# Reading a nanobody interface on a bacterial glyoxalase-family protein

Target, a bacterial glyoxalase/bleomycin resistance protein/dioxygenase: MIEPGKNIAIKVPLHKWEETVAYYRDRVGLKVTKELKNSIGFSFGNMTLWIDRVEQQSQVDIWLELFTDDPDKAIETLGSPVRDELEPLDDVNGHWTSDPAGVILLVRNE

Starting nanobody: QVQLVESGGGSVQAGGSLRLSCAASGVKSELDEMGWFRQAPGKQREFVAAIISSGGTTYYADSVKGRFTITRDNAKNTMYLQMDSLKPEDTAVYYCNARLRRYSFEEFEYWGQGTQVTVSS

The predicted pose of the binder on its target:
């Protein structure tokens, strides 16, 4: 069984990052829960919405977290390509993949 | 996997000094926060000091302010705790702690195994 995770990450180009953070903090009014060097985490219901500054991109990307008790079976069910080249998963049992629209998914144990 | 290894513990007379080190391995990125906690026999683990990667801001427990100094060598992913004017009540196992957001999502917390500091009167 695959369930929603606890995190959403929006990867924002360097030149748009500060105004995007300010948009969510000041105009939407989300509570900042974490401030990191290249990322701001906002409370977003039961989730954290991360606004991440990325230097090598000209477009916005969305990355999602999904929970499963069986990542290998979940990948078979999803029928999508394994993308584990994106980052080694040494502290979680999981796989990187993408949906048909190109959204990056981390499918992992809770 | 991220590992933290403490060193520099030992025994010293009251009024003396020790310098603890914590080396991080198994990660190439800069850790978001590093710090020290301590636990004396029969007591709960308590915060001692922390240093934040962004801006290098430091925090200290009231009981150690002015006596302990935390520093960080980002190139080595190593943190130090200089402990001066040591008192018998500083006797404890000192644990290195670190936090790092991994996989674009969750913040992970890591602990060392601890190093004993003993201050005799």
């Amino acid at each position: 069984m695959i369930e929603p995770g606890k995190n959403i990450a929006i990867k924002v180009p360097l030149h748009k990052w500060e105004e995007t953070v300010a948009y969510y903090r000041d105009r939407v009014g989300l509570k900042v829960t974490k401030e990191l060097k290249n990322s701001i985490g906002f409370s977003f219901g039961n989730m954290t919405l991360w606004i991440d500054r990325v230097e090598q991109q000209s477009q916005v990307d969305i990355w999602l977290e999904l929970f499963t008790d069986d990542p290998d079976k979940a990948i078979e069910t999803l029928g999508s390509p394994v993308r584990d080249e994106l980052e080694p998963l040494d502290d979680v049992n999981g796989h990187w993949t993408s949906d048909p629209a190109g959204v990056i998914l981390l499918v992992r144990n809770e | 996997q991220v590992q933290l290894v403490e060193s520099g513990g030992g025994s010293v007379q009251a009024g003396g000094s020790l310098r603890l080190s914590c080396a991080a391995s198994g990660v190439k990125s800069e850790l978001d926060e590093m710090g020290w906690f301590r636990q004396a026999p029969g007591k709960q683990r308590e915060f001692v000091a922390a240093i934040i990667s962004s801006g290098g801001t430091t925090y200290y427990a009231d009981s150690v302010k002015g006596r302990f100094t935390i520093t960080r060598d980002n190139a080595k992913n190593t943190m130090y705790l200089q402990m001066d004017s040591l008192k018998p009540e500083d006797t404890a196992v000192y644990y290195c702690n670190a936090r790092l957001r991994r996989y674009s999502f969750e913040e992970f917390e890591y602990w060392g195994q601890g190093t004993q500091v003993t201050v005799s009167s």

The target site spans strands carrying Asn7 to Lys11, Lys34 to Leu36, Trp50, Asp52, Trp63 to Glu65, Trp96, Leu106 and Arg108, plus loops at Lys37 to Asn38 and Glu87 to Val92. All structures and binding effects here are computed, not measured.

Each round alters the template, the best nanobody so far. The first template has no reliably modelled position on the target. Numbering runs sequentially along each chain rather than following an antibody scheme, and residues are the binder's unless assigned to the target.

## Round 1

What does p.Glu30Phe/p.Asp32Arg/p.Glu106Ala/p.Tyr110Phe do to the starting design?

The variant underperforms in silico. It removes three acidic side chains from CDR1 and CDR3, adds a positive charge and drops a hydroxyl. Neither design docks convincingly, so contacts cannot explain the result. The template stays.

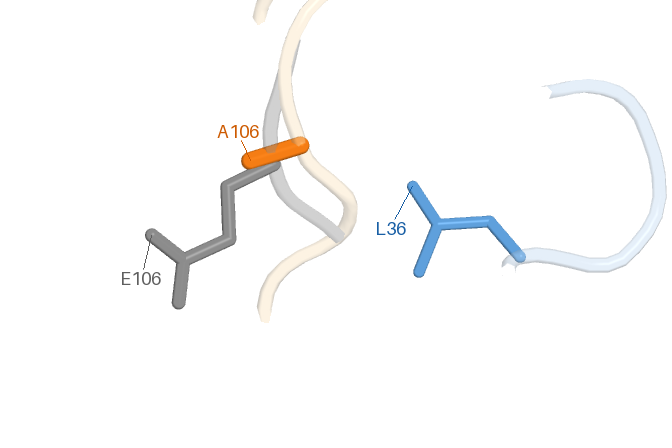
Superposed designs show p.Glu106Ala near target Leu36, with the old side chain gray, the new one orange and target residues blue. These views use one predicted model apiece and draw its polar contacts as dashes; the text counts only contacts that most of the models share.

## Round 2

How does p.Arg99Asn/p.Arg101Asp, in CDR3, compare with the template?

Predicted binding is reduced. One arginine becomes neutral and the other acidic, making the loop considerably more negative. With no dependable pose before or after, the cause is unclear, and both arginines are kept.

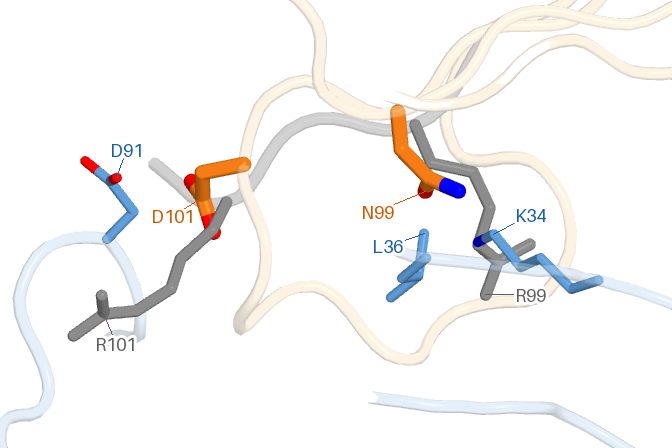
Superposed designs show p.Arg99Asn/p.Arg101Asp with target Lys34, Leu36 and Asp91.

## Round 3

What follows from p.Arg102Asn/p.Ser104Val/p.Tyr110Pro?

This nanobody is expected to be a weaker binder. CDR3 loses a charge and two hydroxyls, while proline restricts its backbone. Placement remains uncertain, so no particular interaction can be blamed. The starting design remains the template.

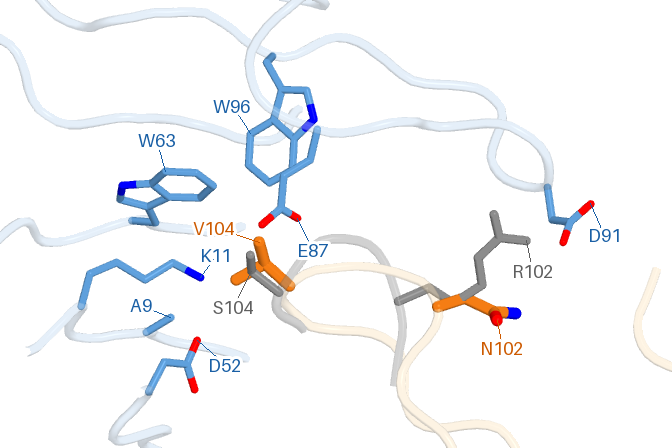
The substitutions p.Arg102Asn/p.Ser104Val appear with target Lys11, Asp52, Trp63, Glu87 and Asp91.

## Round 4

How does CDR3 respond to p.Arg99Asp/p.Tyr103Phe?

The pair is predicted to destabilize the complex and is dropped. The charge at 99 reverses, and 103 keeps its ring without the hydroxyl. Again there is no trustworthy pose from which to read a reason.

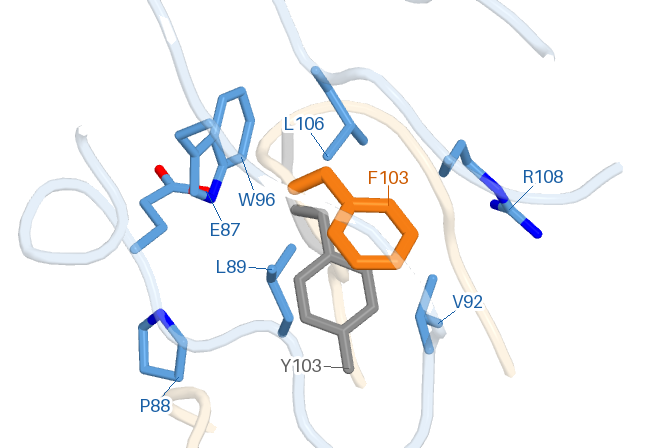
The substitution p.Tyr103Phe appears with target Glu87, Leu89, Val92 and Trp96.

## Round 5

What is the effect of p.Ser54Val/p.Tyr103Ile?

Predicted binding is improved, and this becomes the template. A credible pose now emerges: Val54 in CDR2 rests against target Leu36 and Lys37, and Ile103 in CDR3 against target Glu87. Branched aliphatic side chains plausibly suit leucine and the carbon stems of those charged residues, though the two contributions cannot be separated.

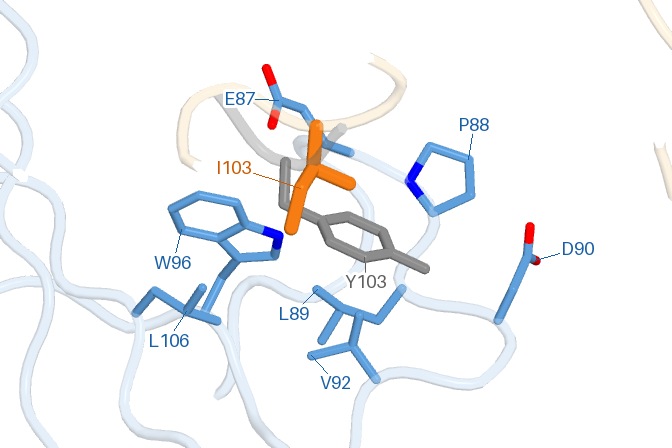
The substitution p.Tyr103Ile appears with target Glu87, Pro88, Leu89 and Val92.

## Round 6

How does the new template fare with p.Asp32Trp/p.Arg101Asn/p.Ser104Lys?

The variant is expected to be a much weaker binder, and it no longer docks reliably. In the template, Asp32 touches target Leu36. Arg101 lies against target Leu36 and Trp50, hydrogen-bonds to target Ser39 and forms a salt bridge with target Asp52. Ser104 touches target Trp63 and hydrogen-bonds to target Lys11 and Glu87.

Asparagine probably cannot replace arginine's reach and charge, and lysine may crowd the serine's space. All three original residues stay.

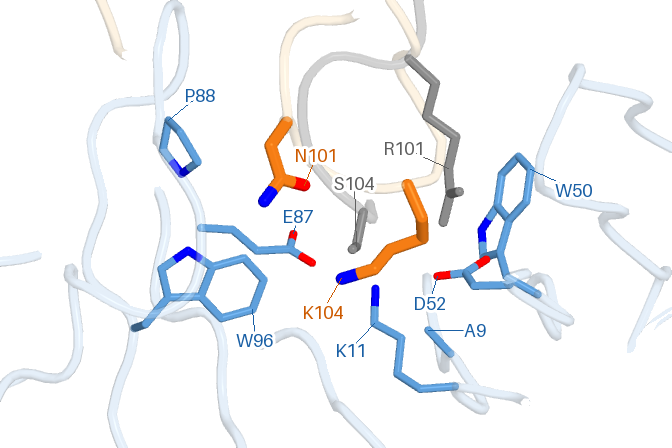
The substitutions p.Arg101Asn/p.Ser104Lys appear with target Lys11, Trp50, Asp52 and Glu87.

## Round 7

What happens with p.Ser29Gly/p.Glu30Asp/p.Leu100Ile/p.Phe108Lys?

The combination outperforms the template in silico and replaces it. Glu30 only grazes target Lys37, whereas the shorter Asp30 nestles against target Leu36 and Asn38, hydrogen-bonding to that asparagine's side chain and backbone. Position 108 trades phenylalanine's contact with target Val92 for a lysine salt bridge to target Asp91. Positions 29 and 100 make no lasting contact either way.

Elsewhere, Asp32 gains a salt bridge to target Lys34, and Arg99 no longer sits near that like charge. Arg102 loses its bridge to target Asp91, while Phe105 gains contact with target Trp50 and loses a backbone hydrogen bond to target Asn7. Better polar pairing may explain the gain, but no substitution is isolated.

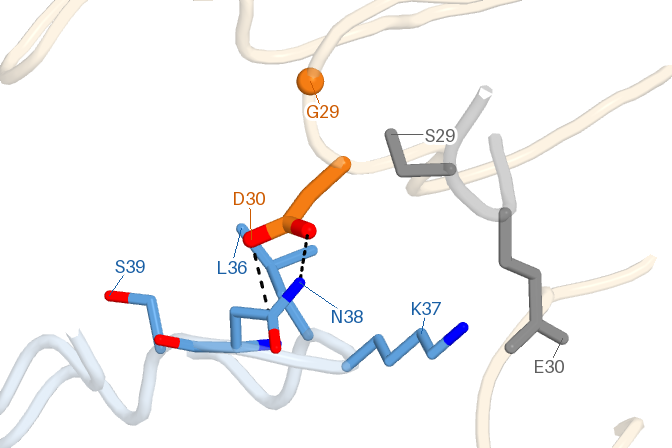
Superposed designs show p.Ser29Gly/p.Glu30Asp with target Leu36, Lys37, Asn38 and Ser39.

## Round 8

Where does p.Val54Thr/p.Phe105Tyr leave the design?

Predicted binding is sharply reduced, and the pose becomes uncertain. The template's Val54 lies on target Glu35 and Leu36. Its Phe105 occupies a largely hydrophobic pocket that includes target Ile8, Ala9, Trp50, Trp63, Leu64, Trp96 and Leu106. Each substitution introduces a hydroxyl, which is costly to bury without a partner and may also crowd the pocket. Neither is kept.

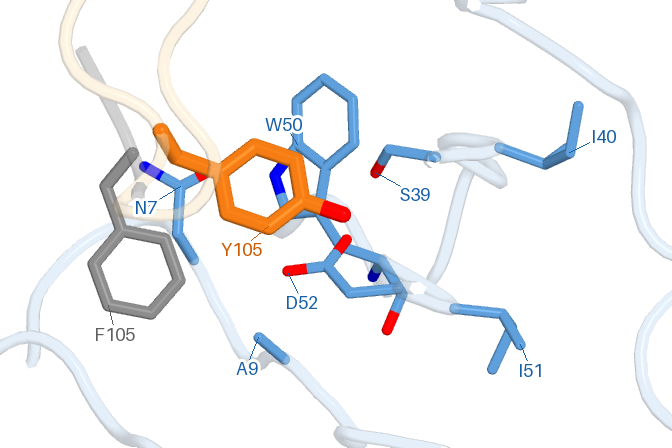
Superposed designs show p.Phe105Tyr with target Asn7, Ala9, Trp50 and Asp52.

## Round 9

What comes of p.Arg101Ser/p.Ser104Arg, which exchanges two CDR3 side chains?

The exchange is predicted to destabilize the complex greatly, leaving no settled pose, and the template stands. Net charge is the same, which suggests that placement matters. Serine at 101 is probably too short to reach target Asp52. Arginine at 104 would bring bulk and positive charge beside target Lys11, where serine offers a compact hydrogen-bonding group.

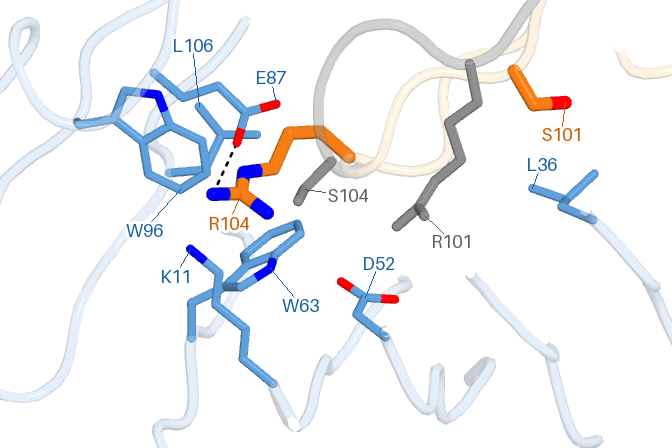
The substitutions p.Arg101Ser/p.Ser104Arg appear with target Lys11, Asp52, Trp63 and Glu87.

## Round 10

How does p.Asp30Glu/p.Ile103Phe/p.Lys108Tyr measure up?

It underperforms badly in silico, docks without confidence and is discarded. The changes disturb Asp30's hydrogen bonds to target Asn38, Ile103's fit against target Glu87, Leu89 and Val92, and Lys108's bridge to target Asp91. Glu30 and an aromatic 108 both allow a pose in round 5, so suspicion falls on the ring at 103, though it is not tested alone.

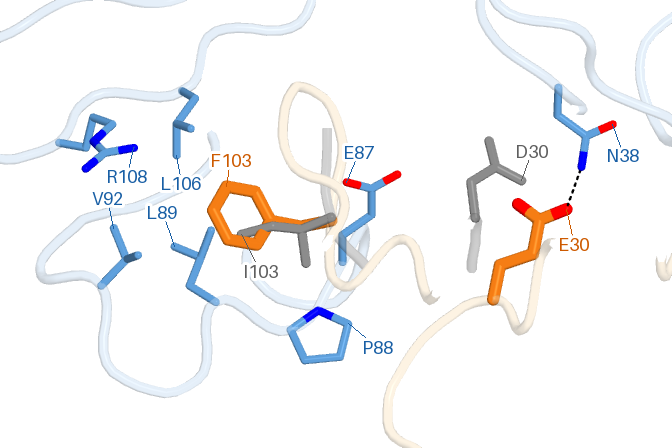
The substitutions p.Asp30Glu/p.Ile103Phe appear with target Asn38, Glu87, Leu89 and Val92.

## Round 11

What does p.Glu33Ala/p.Ile52Thr bring to CDR1 and CDR2?

The variant is expected to be a stronger binder and becomes the template. Neither position holds a persistent target contact before or after, and Ile103 actually loses touch with target Val92. The contacts do not explain this gain, although smaller side chains might influence loop shape.

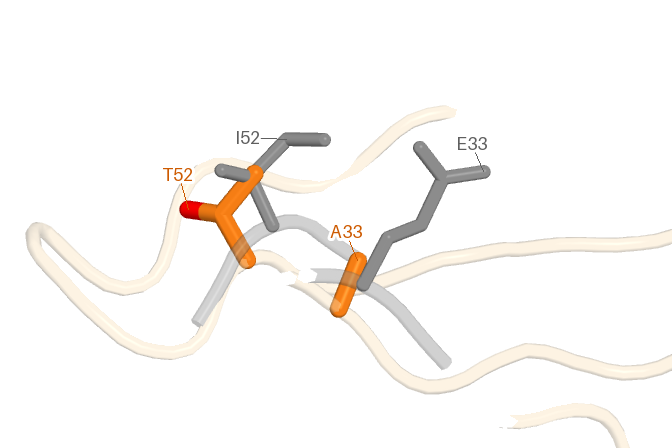
The substitutions p.Glu33Ala/p.Ile52Thr are shown, with no target residue near enough to draw.

## Round 12

What is the result of p.Lys28Thr/p.Arg101Ala?

Predicted binding is greatly reduced, with no reliable pose, so the template is retained. Lys28 in CDR1 has no regular target partner, making Arg101 the likelier cause. Alanine gives up the bridge to target Asp52, the hydrogen bond to target Ser39 and much of the surface that meets target Leu36 and Trp50. These apparently outweigh any repulsion between arginine and nearby target Lys11.

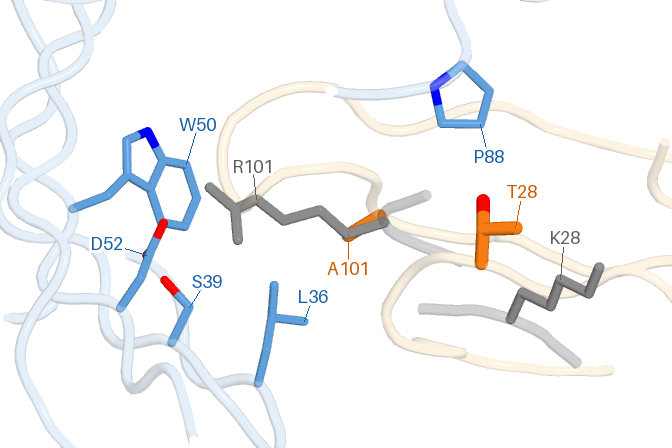
The substitutions p.Lys28Thr/p.Arg101Ala appear with target Leu36, Ser39, Trp50 and Asp52.

## Round 13

How does the complex respond to p.Asp32Asn/p.Val54Ile?

The pair is predicted to destabilize it strongly and is not adopted. The pose survives, and Ile54 meets target Glu35 and Leu36 as valine does. Asn32 still touches target Leu36 but loses aspartate's packing and salt bridge with target Lys34, and Glu106 loses contact with target Val92. The missing charge at 32 is the most visible explanation, although isoleucine's extra bulk may contribute.

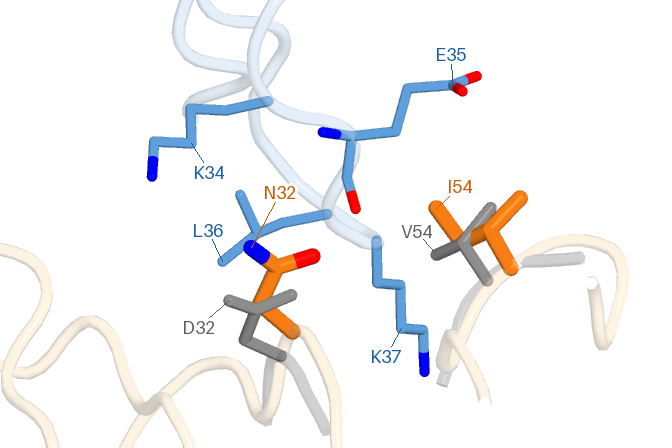
The substitutions p.Asp32Asn/p.Val54Ile appear with target Lys34, Glu35, Leu36 and Lys37.

## Round 14

What does p.Ile103Val/p.Phe105Gln mean for CDR3?

This design is expected to be a far weaker binder, and its placement is unresolved. Valine shortens the side chain resting on target Glu87. Glutamine puts a flexible polar amide where phenylalanine meets target Trp50, Trp63 and Trp96, probably the greater disruption. Ile103 and Phe105 both stay.

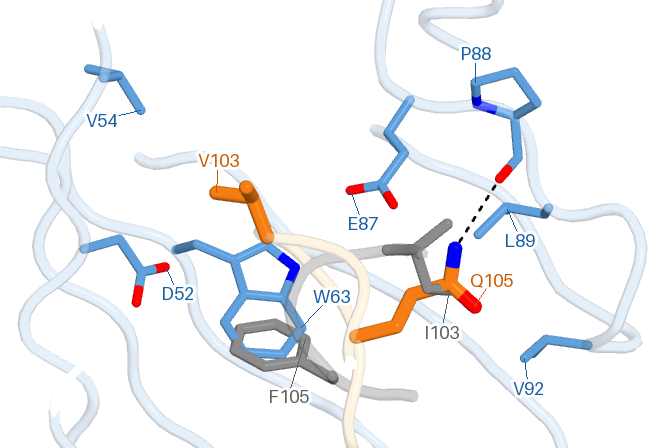
The substitutions p.Ile103Val/p.Phe105Gln appear with target Asp52, Trp63, Glu87 and Leu89.

## Round 15

How does p.Asp30Asn/p.Ile103Phe/p.Ser104Gly/p.Lys108Leu perform?

It underperforms by a wide margin in silico and lacks a convincing pose. Glycine removes the hydroxyl from Ser104's network with target Lys11 and Glu87, a ring returns at 103, and position 30 loses its charge beside target Asn38. Lys108 only brushes target Asp91 and Val92 in this template, so its replacement may matter less. None is carried forward.

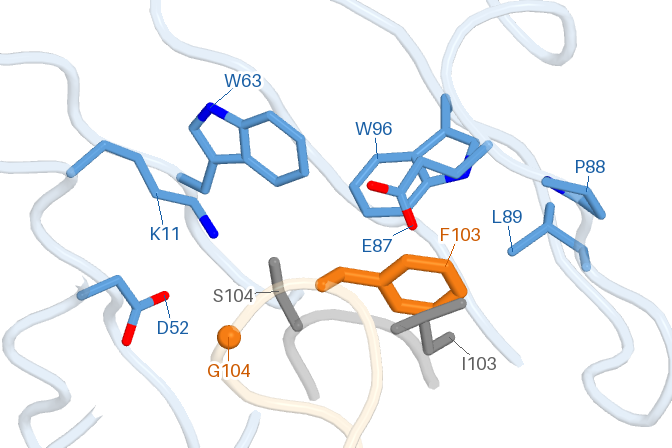
The substitutions p.Ile103Phe/p.Ser104Gly appear with target Lys11, Trp63, Glu87 and Leu89.

## Round 16

What is the effect of p.Ser53Trp/p.Arg99Lys/p.Glu109Asp?

Predicted binding is improved, and all three are adopted. CDR2 gains a large ring, while the two CDR3 substitutions preserve charge with smaller side chains. None of these positions engages the target consistently in either design, so direct contacts offer no explanation.

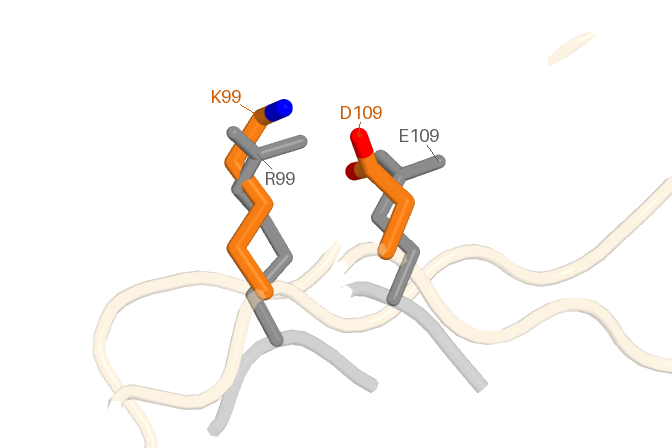
The substitutions p.Arg99Lys/p.Glu109Asp are shown, with no target residue within drawing distance.

## The resulting design

The best design combines rounds 5, 7, 11 and 16. It is expected to be a far stronger binder than the start, although its modelled interface carries only moderate confidence.

Final nanobody: QVQLVESGGGSVQAGGSLRLSCAASGVKGDLDAMGWFRQAPGKQREFVAAITWVGGTTYYADSVKGRFTITRDNAKNTMYLQMDSLKPEDTAVYYCNAKIRRISFEEKDYWGQGTQVTVSS

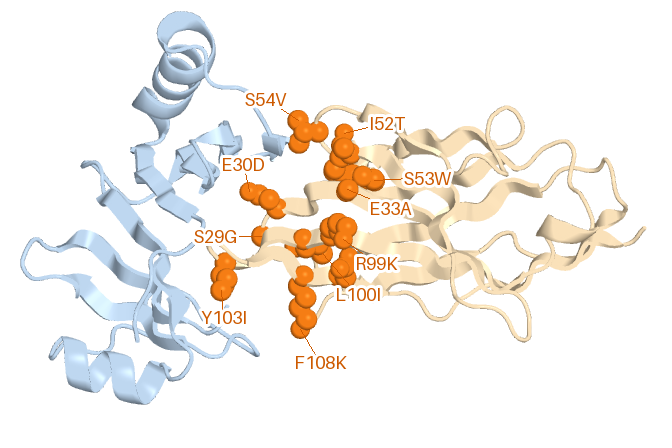
The whole final complex shows the target in pale blue, the binder in pale orange and side chains that differ from the start as orange spheres.

## What this target asks of a binder

Because substitutions always come in groups, preferences at single positions are inferences. The predictions favor a CDR3 core with Phe105 in the target's tryptophan-lined pocket, Arg101 reaching across target Trp50 to Asp52, a small hydrogen-bonding Ser104 between target Lys11 and Glu87, and aliphatic Ile103 against target Glu87 and Leu89.

They also favor a second foothold around target Leu36: Asp30 hydrogen-bonding to target Asn38, Asp32 pairing with target Lys34, and a compact nonpolar Val54. Complementary charges complete the final model, with Arg102 meeting target Asp90, Glu106 meeting target Arg108, Glu107 meeting target Lys34 and Lys108 meeting target Asp91.

The predictions argue against polar groups at 105, replacing Arg101, long basic residues or glycine at 104, aromatic rings at 103 and losing the acid at 32. Once a pose is established, they favor preserving this core and varying nearby positions that make no direct contact.